# Mutating a minibinder against TrmY

The target was TrmY, a tRNA (pseudouridine(54)-N(1))-methyltransferase from Candidatus Verstraetearchaeota.

Target sequence: MRETALLVPSKILRSEELGIATRFVVGAMLLSHGVRPDARTHIIFDGKICITFEGKSMRNVRPDEQSLAGILRAGFERGEGRVMRGIFAKRIDIDEFFGGVRGARLYYSGAYGRVEDLPQEFFAVFGYPNLGIEDRLTKIGFLPVNLGRVELLPDQAVVVLNNRVDRKSK

Starting binder, an 82-residue minibinder: DRELEKAIFQIQMGILLADDYGDPEKAKRRKKFLKRLLKRIISAGSGPNSSERVKHLAKQAEYLFEVFDESVEDKEIRRRLR

Folding the sequences together gives this model.
Amino acid sequence: MRETALLVPSKILRSEELGIATRFVVGAMLLSHGVRPDARTHIIFDGKICITFEGKSMRNVRPDEQSLAGILRAGFERGEGRVMRGIFAKRIDIDEFFGGVRGARLYYSGAYGRVEDLPQEFFAVFGYPNLGIEDRLTKIGFLPVNLGRVELLPDQAVVVLNNRVDRKSK
Amino acid sequence: DRELEKAIFQIQMGILLADDYGDPEKAKRRKKFLKRLLKRIISAGSGPNSSERVKHLAKQAEYLFEVFDESVEDKEIRRRLR
């Protein structure tokens, strides 16, 4: 299971910056001919509204930004409940949410820091425009991962993450 | 700016997923083509007339090109498969 989360402010719902989140979903979840069945991703607005994309059950999701933007907006407006098959909105407490995750606990540390071997099961946390809660995550066992010497935007970074995991399993 | 971010992302996805094709030779050609597009973005974005944001995106693209470039061992394996 490759599990990822992206923390973003809700203000991006009204701007072109929402493209970071929609592309993050594409990078985390989509293949040429379907959805990664072993993947789950969370878009977390304001640390309060969590929209989860479940690879095992997700159907009829197209990779275009407008469609995914509509899904994210609908999930945020709903606040809690099923948005569509395999996509759920939930109100969360961020400390309880990250305190309960399974797999190796990782956060994207940017351009510098430790390079970690990626396990087969992990939960990796990203943030835009920044993560901002690194110390809180460290206190509950999250370790820093960098994906190279250049700080990447989260949509770029999650693609690099998946590349490393895909190469390791080949 | 935003279109450039989108273009870089789409190139990354194309490279990442190239091996999902059933034909290894097509995958190689696709990767080679996408890497050339990434190089063109790097070159165009690194110019002196580019905004600071565009120059930053070009720097990220340059690094992404390196990420998808293989180690010495990976480069040798890749050469054999071409």
């Amino acid at each position: 299971m490759r599990e990822t989360a992206l923390l973003v402010p809700s203000k991006i719902l009204r701007s072109e910056e929402l493209g970071i989140a929609t592309r993050f979903v594409v990078g985390a979840m989509l293949l040429s001919h379907g959805v990664r069945p072993d993947a789950r991703t969370h878009i977390i607005f304001d640390g309060k509204i969590c929209i989860t994309f479940e690879g095992k059950s997700m159907r009829n999701v197209r990779p275009d930004e407008q469609s995914l933007a509509g899904i994210l907006r609908a999930g945020f407006e709903r606040g809690e409940g099923r948005v569509m098959r395999g996509i759920f909105a939930k109100r969360i407490d961020i400390d309880e949410f990250f305190g309960g995750v399974r797999g190796a606990r990782l956060y994207y540390s940017g351009a510098y820091g430790r390079v970690e071997d990626l396990p087969q099961e992990f939960f990796a946390v990203f943030g835009y425009p920044n993560l901002g809660i690194e110390d809180r995550l460290t206190k509950i066992g999250f370790l820093p991962v960098n994906l190279g010497r250049v700080e990447l935007l989260p949509d770029q970074a999650v693609v690099v993450l998946n590349n490393r995991v895909d190469r390791k399993s080949k | 700016d935003r279109e450039l971010e989108k273009a870089i992302f789409q190139i990354q996805m194309g490279i990442l997923l190239a091996d999902d094709y059933g034909d290894p030779e097509k995958a190689k050609r696709r990767k080679k083509f996408l890497k050339r597009l990434l190089k063109r973005i790097i070159s165009a974005g690194s110019g002196p007339n580019s905004s600071e944001r565009v120059k930053h995106l070009a720097k990220q693209a340059e690094y992404l090109f390196e990420v998808f470039d293989e180690s010495v061992e990976d480069k040798e394996i890749r050469r054999r498969l071409r």

Every structure and binding outcome here was predicted by a computer model, and none was measured.

Step 1. The mutation p.Gln12Arg replaced a glutamine on the binder's first helix that hydrogen-bonded to the backbone of target Gln156 and rested against Gln156 and Val159. The mutant was predicted to badly underperform the starting design, which remained the current lead. It had no reliable docked position, so its contacts could not be read. A long, charged arginine probably fitted poorly where a neutral amide had sat.

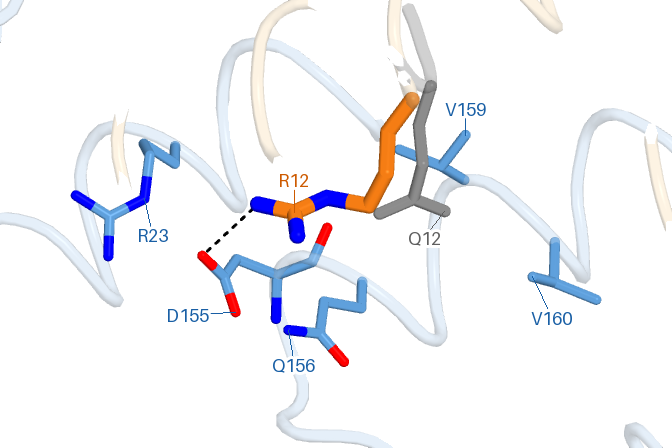
Close-up of p.Gln12Arg, with the old side chain in gray, the new one in orange and target Arg23, Asp155, Gln156 and Val159 in blue. The close-ups each come from a single predicted structure, whose polar contacts are dashed; the text counts only contacts that most of the models share.

Step 2. Next came p.Leu64Glu+p.Glu66Arg on the binder's third helix. Leu64 had nestled against target Leu152 and Gln156, and Glu66 had formed a salt bridge with target Arg149. The variant likely ranked far below the current lead as a binder and was dropped. The model could not place it with confidence. Burying a charge beside leucine and facing arginine with arginine could each be costly, but the two effects were not separated.

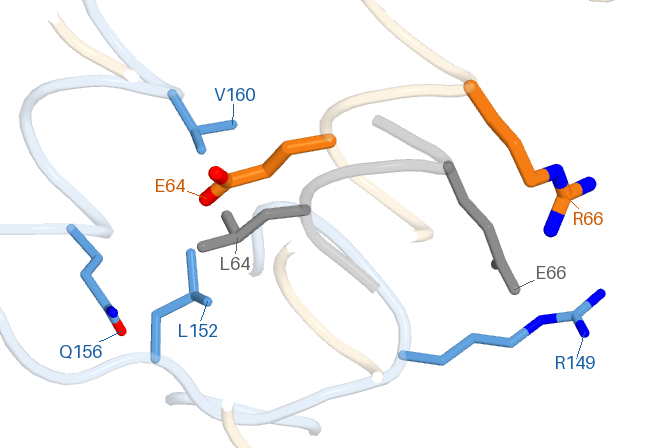
Close-up of p.Leu64Glu+p.Glu66Arg with target Arg149, Leu152, Gln156 and Val160.

Step 3. With p.Glu5Gln, the binder's first helix lost a charge that had paired with target Arg23, on a side chain that also touched target Leu153. Judged against the current lead, the mutation conferred essentially no change in predicted binding and was not kept. Gln5 still touched Leu153 but gave up the salt bridge, suggesting that this ion pair contributed little.

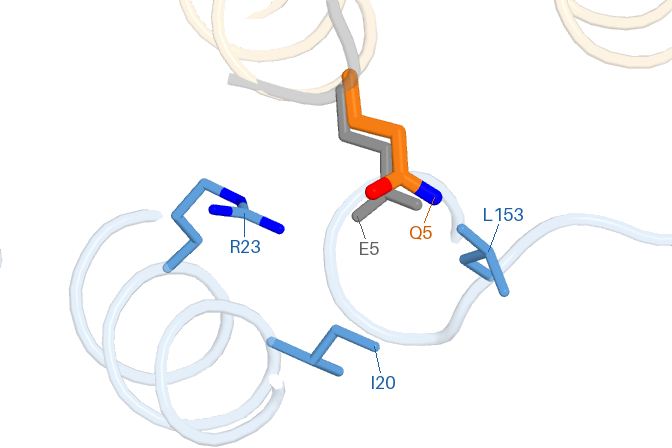
Close-up of p.Glu5Gln with target Ile20, Arg23 and Leu153.

Step 4. The pair p.Pro24Val+p.His56Arg altered the binder's second and third helices at positions with no lasting target contact. This binder was predicted to outbind the current lead by a wide margin and took its place. Neither new residue engaged the target steadily, although binder Gln60 now packed against target Gln156. The contacts hardly explained so large a gain. An effect on the binder's own fold was possible, but neither mutation could be credited individually.

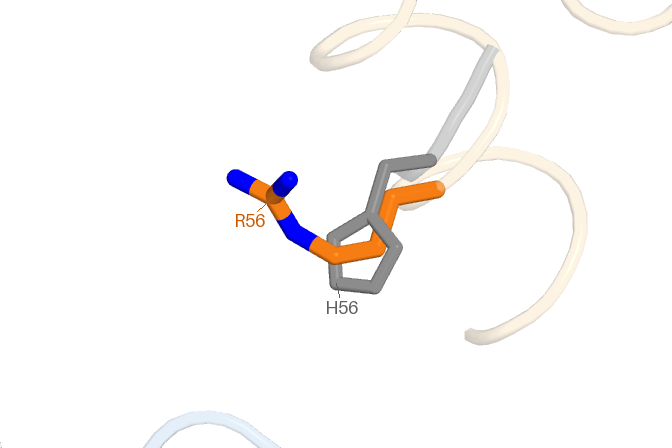
Close-up of p.His56Arg, with no target residue near enough to be drawn.

Step 5. In p.Leu17Gln+p.Glu66Trp, the binder exchanged a first-helix leucine that lay against target Leu31 and the glutamate that paired with target Arg149. The variant likely ranked below the current lead as a binder and was set aside. Gln17 touched target Ser32 instead, while Trp66 found no steady partner. Binder Ile8 and Lys59 picked up contacts, but binder Leu16 left target Asn162, and binder Tyr21 left target Ser32 and His33. With so much changing, the cause remained unclear.

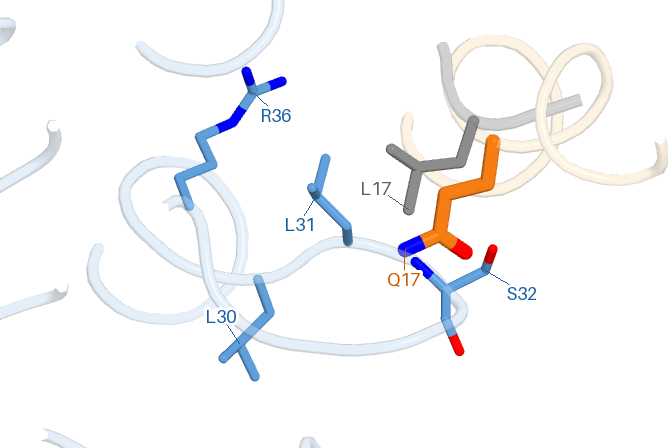
Close-up of p.Leu17Gln with target Leu30, Leu31, Ser32 and Arg36.

Step 6. The mutations p.Phe9Glu+p.Gln60Glu put acids at two well-connected binder positions. Phe9, on the first helix, had covered target Arg23, Val26, Gly27, Asp155 and Val159. Gln60, on the third, had hydrogen-bonded to target Gln156 and the backbone of Glu151. Judged against the current lead, the pair conferred greatly diminished predicted binding and was discarded. No dependable pose emerged. Glutamate can neither supply a ring's greasy surface nor donate an amide's hydrogen bonds, so either change might have been responsible.

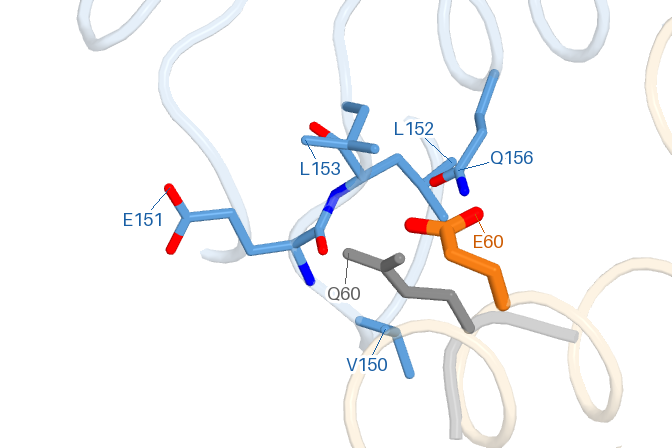
Close-up of p.Gln60Glu, laid onto the earlier design's pose, with target Val150, Glu151, Leu152 and Gln156.

Step 7. The combination p.Glu5Gln+p.Asp20Ser again neutralized the binder's partner for target Arg23, and shortened a binder loop residue that touched target Ser32. The variant was predicted to underperform the current lead by a long way and was not adopted. Gln5 retained only target Leu153, while Ser20 gained a hydrogen bond to Ser32. Because p.Glu5Gln had been harmless in step 3, suspicion fell on losing Asp20, though that mutation was never tested alone.

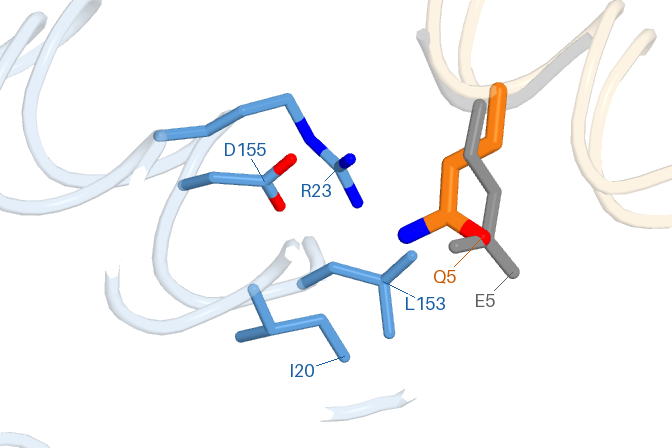
Close-up of p.Glu5Gln with target Ile20, Arg23, Leu153 and Asp155.

Step 8. The mutation p.Lys59Glu reversed the charge of a residue on the binder's third helix that only grazed target Val150. The mutant likely ranked below the current lead as a binder and went no further. Glu59 settled against Val150, while the distant binder Tyr21 lost touch with target Ser32 and His33. The local contact offered no explanation, so the cost may have been indirect.

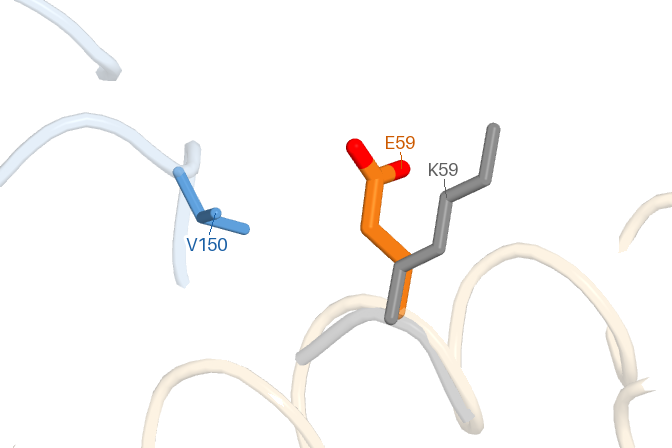
Close-up of p.Lys59Glu with target Val150.

Step 9. Two acids left the binder's third helix in p.Glu66His+p.Glu73Arg. Glu66 had paired with target Arg149, whereas Glu73 had no regular partner. Judged against the current lead, the mutations conferred diminished predicted binding, and the lead stood. Neither new side chain held a target contact. The missing salt bridge or the more positive helix might have mattered in this design, but neither was isolated.

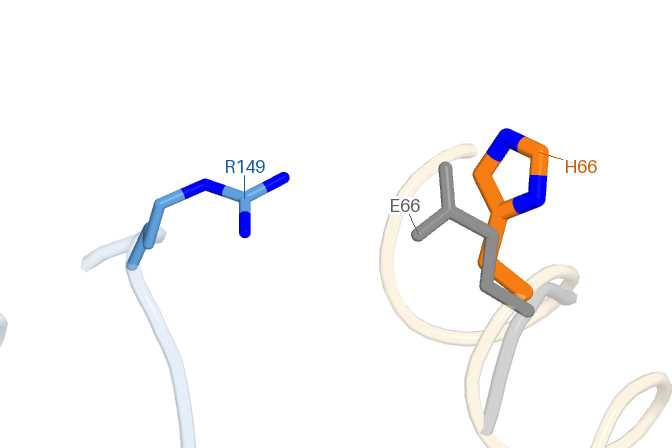
Close-up of p.Glu66His with target Arg149.

Step 10. The pair p.Leu16Val+p.Arg80Met trimmed a leucine on the binder's first helix that touched target Val159, Asn162 and Asn163, and replaced a terminal-region arginine with no stable contact. The variant was predicted to roughly match the current lead and was not retained. Val16 reached only Asn163, and Met80 stayed unengaged. Binder Arg2 gained a salt bridge to target Glu17, while binder Met13 and Tyr21 lost contacts. Either these changes balanced out or the lost packing mattered little.

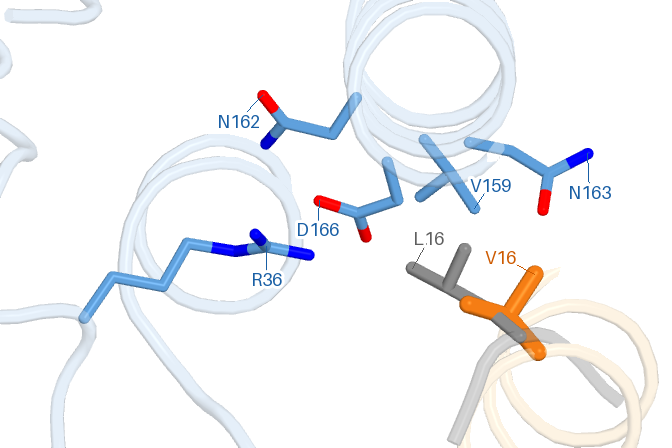
Close-up of p.Leu16Val with target Arg36, Val159, Asn162, Asn163 and Asp166.

Step 11. The mutation p.Leu17Gly removed the binder side chain that leaned on target Leu31. The mutant likely ranked far above the current lead as a binder and became the new lead. Gly17 merely brushed target Ser32, but the binder shifted position. Its Gln12 now hydrogen-bonded to target Asp155, its Met13 met target Pro63, and its Ile15 met target Val159. In exchange, binder Glu5 left target Leu153, and binder Phe9 left target Gly27 and Asp155. The leucine's bulk had perhaps kept the helix from seating this way.

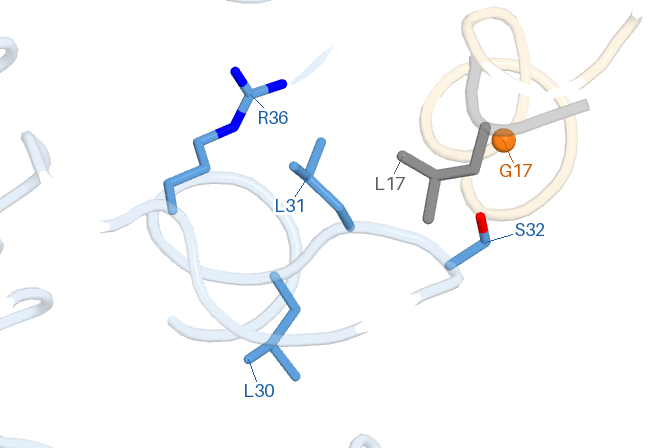
Close-up of p.Leu17Gly with target Leu30, Leu31, Ser32 and Arg36.

Step 12. The swap p.Leu16Ile reshaped a binder side chain that now lay against target Val26, Gly27 and Val159. Judged against the current lead, it conferred no real change in predicted binding and was not carried forward. Ile16 held Val26 and Val159 and traded Gly27 for target Leu31. This hydrophobic patch apparently accepted either shape.

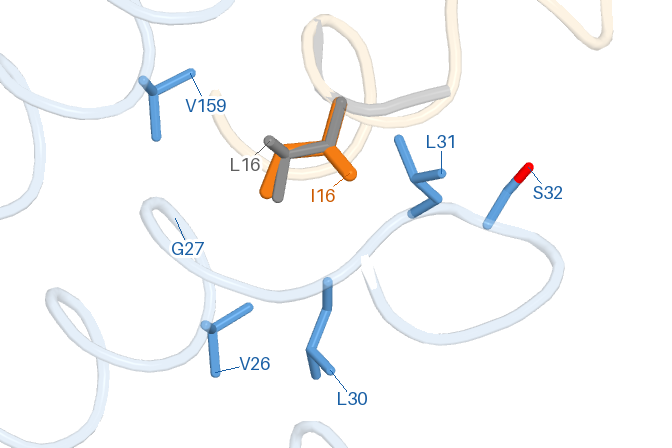
Close-up of p.Leu16Ile with target Val26, Gly27, Leu31 and Val159.

Step 13. The mutation p.Gln12Arg returned in the shifted pose, where binder Gln12 hydrogen-bonded to target Asp155 and packed against Gln156 and Val159. The mutant was predicted to fall far short of the current lead and was rejected. Arg12 made a salt bridge with Asp155 but also sat near the positive target Arg23. Binder Glu5 lost its pairing with Arg23, and binder Phe9 came away from target Arg23 and Val26. Repulsion and crowding seemed to outweigh the new ion pair.

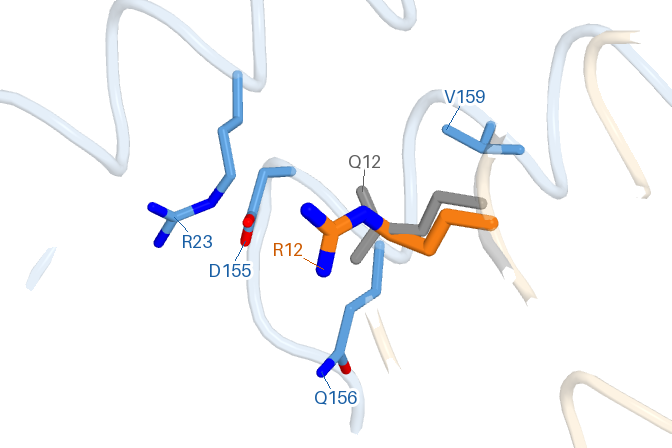
Close-up of p.Gln12Arg with target Arg23, Asp155, Gln156 and Val159.

Step 14. In p.Gln12Arg+p.Lys59Glu, the same binder glutamine, bonded to target Asp155, changed along with the lysine that skimmed target Val150. The variant likely ranked far below the current lead as a binder and was also dropped. Glu59 lay against Val150, while Arg12 again paired with Asp155 close to target Arg23, and binder Glu5 and Phe9 lost the same contacts. As step 13 showed, the arginine alone could account for a large decline.

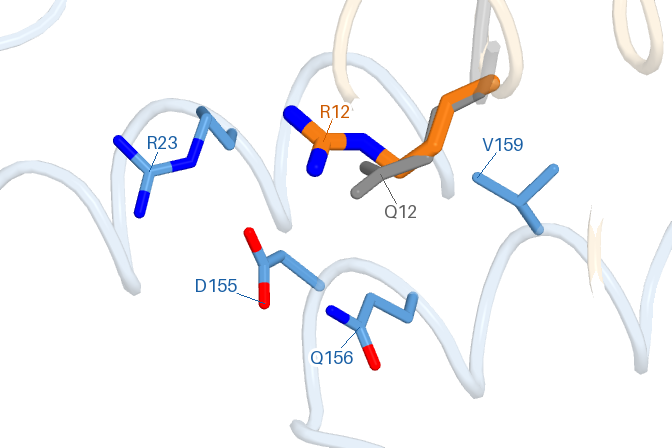
Close-up of p.Gln12Arg with target Arg23, Asp155, Gln156 and Val159.

Step 15. The mutation p.Ser43Lys added a charge to the binder's second helix, where the serine had no persistent target contact. Judged against the current lead, it left predicted binding about the same and was not kept. Lys43 was equally unengaged, probably because the position lay outside the interface.

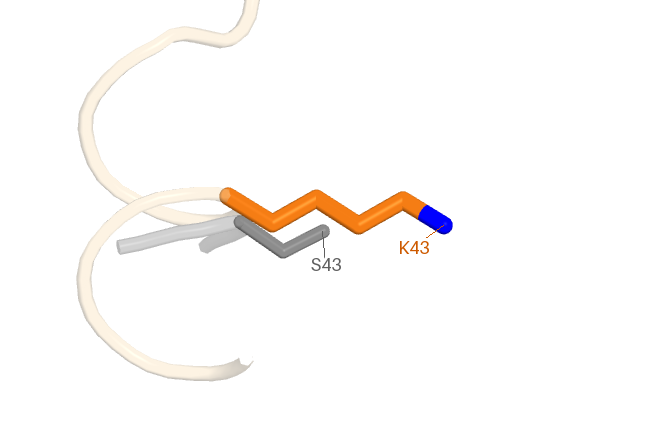
Close-up of p.Ser43Lys, with no target residue within drawing range.

Step 16. The pair p.Ile11Leu+p.Lys39Asp changed residues on the binder's first and second helices, neither in steady contact with the target. The variant was predicted to underperform the current lead and was discarded. The new residues also stayed clear, though binder Glu5 lost its salt bridge to target Arg23. That bond had looked dispensable in step 3, so subtler harm was plausible, perhaps from aspartate's poor fit to helices.

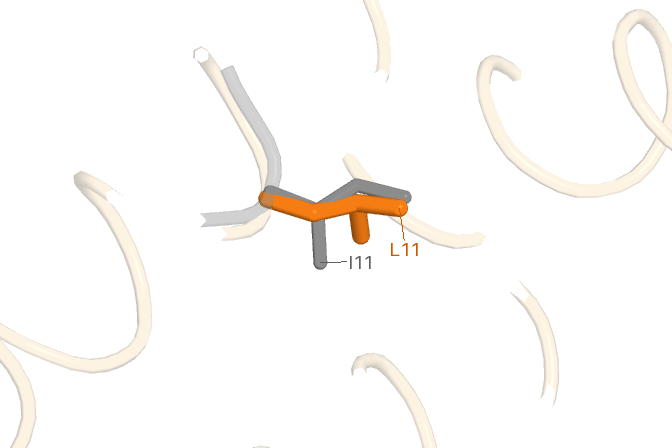
Close-up of p.Ile11Leu, with no target residue close enough to show.

Step 17. The mutation p.Lys59Glu was tried alone on the lead carrying Gly17, where binder Lys59 still only skimmed target Val150. The mutant likely ranked alongside the current lead as a binder, so the lead was unchanged. Glu59 packed against Val150 as in step 8, this time without losses elsewhere. The mutation's effect seemed to depend on the surrounding design.

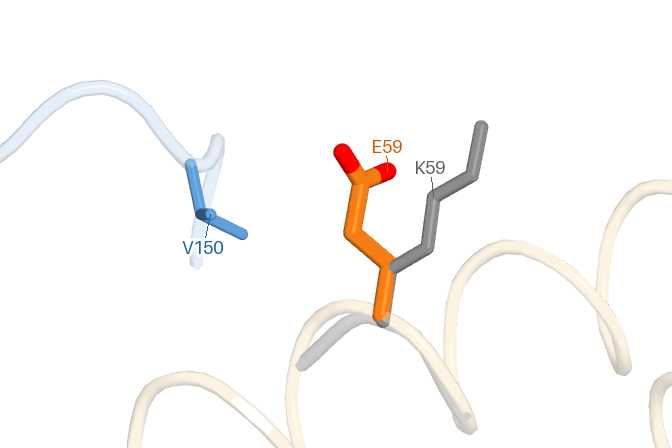
Close-up of p.Lys59Glu with target Val150.

Step 18. The charge reversals p.Glu5Arg+p.Glu66Lys replaced the binder's salt-bridge partners for target Arg23 and Arg149. Judged against the current lead, they conferred little or no change in predicted binding and were not adopted. Arg5 sat near the like-charged Arg23, and Lys66 had no steady partner. Neither bridge appeared essential here, which cautioned against blaming steps 2, 5 and 9 on the loss of Glu66 alone.

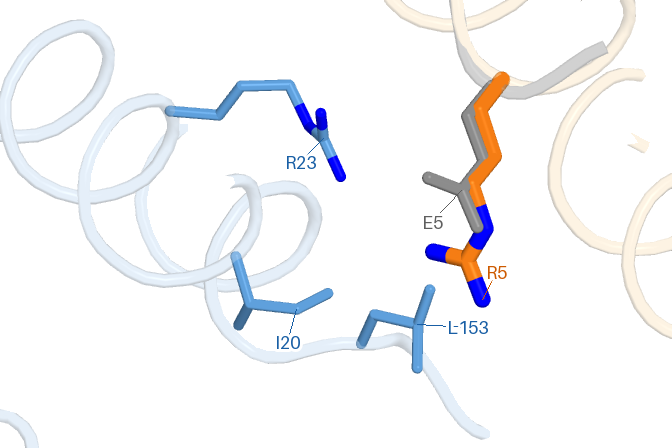
Close-up of p.Glu5Arg with target Ile20, Arg23 and Leu153.

The best design overall came from step 11 and carried p.Leu17Gly+p.Pro24Val+p.His56Arg. It was predicted to bind far better than the starting design, with a confidently modelled interface.

Final binder: DRELEKAIFQIQMGILGADDYGDVEKAKRRKKFLKRLLKRIISAGSGPNSSERVKRLAKQAEYLFEVFDESVEDKEIRRRLR

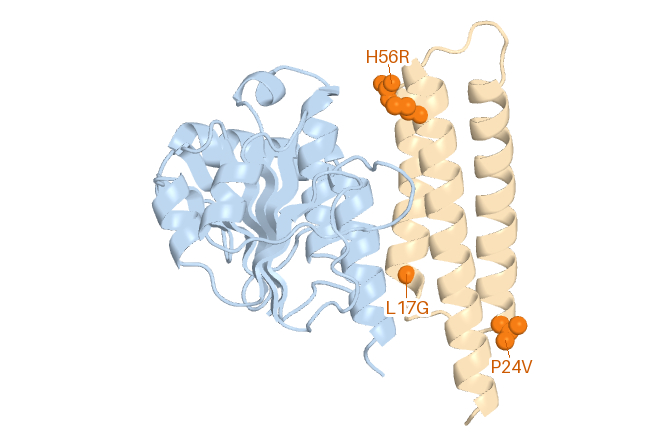
The whole final complex, with the target in pale blue, the binder in pale orange and side chains that differ from the start as orange spheres.

So what did TrmY want from a binder? On the binder's first helix, the predictions favored neutral Gln12 beside target Asp155, Gln156 and Val159, flanked by hydrophobic Phe9 on target Arg23 and Val26, Met13 on target Pro63 and Ile15 on target Val159. Binder position 16 accepted leucine or isoleucine. At position 17, glycine was strongly preferred to leucine, apparently for the room it made. In the following loop, Asp20 hydrogen-bonded to target Ser32 and His33 and looked worth keeping.

On the binder's third helix, the modelled interface rested on Gln60 bonding to target Glu151 and Gln156, Tyr63 lying along the target loop from Leu147 to Leu152, and nonpolar Leu64 and Val67 against target Gln156 and Asn163. Binder Glu70 and Asp74 paired with target Arg167, though their value went untested. Binder Val24 and Arg56 were favored as a pair despite making no steady contact.

The clearest thing to avoid was arginine at binder position 12. The predictions also disfavored acids at binder positions 9, 60 and 64, although these appeared only in double mutants. The salt bridges from binder Glu5 and Glu66 were expendable in the final design. Overall, the predictions favored a close fit of nonpolar side chains and neutral amides against the target helix bearing Gln156 and Val159 over adding new charges there.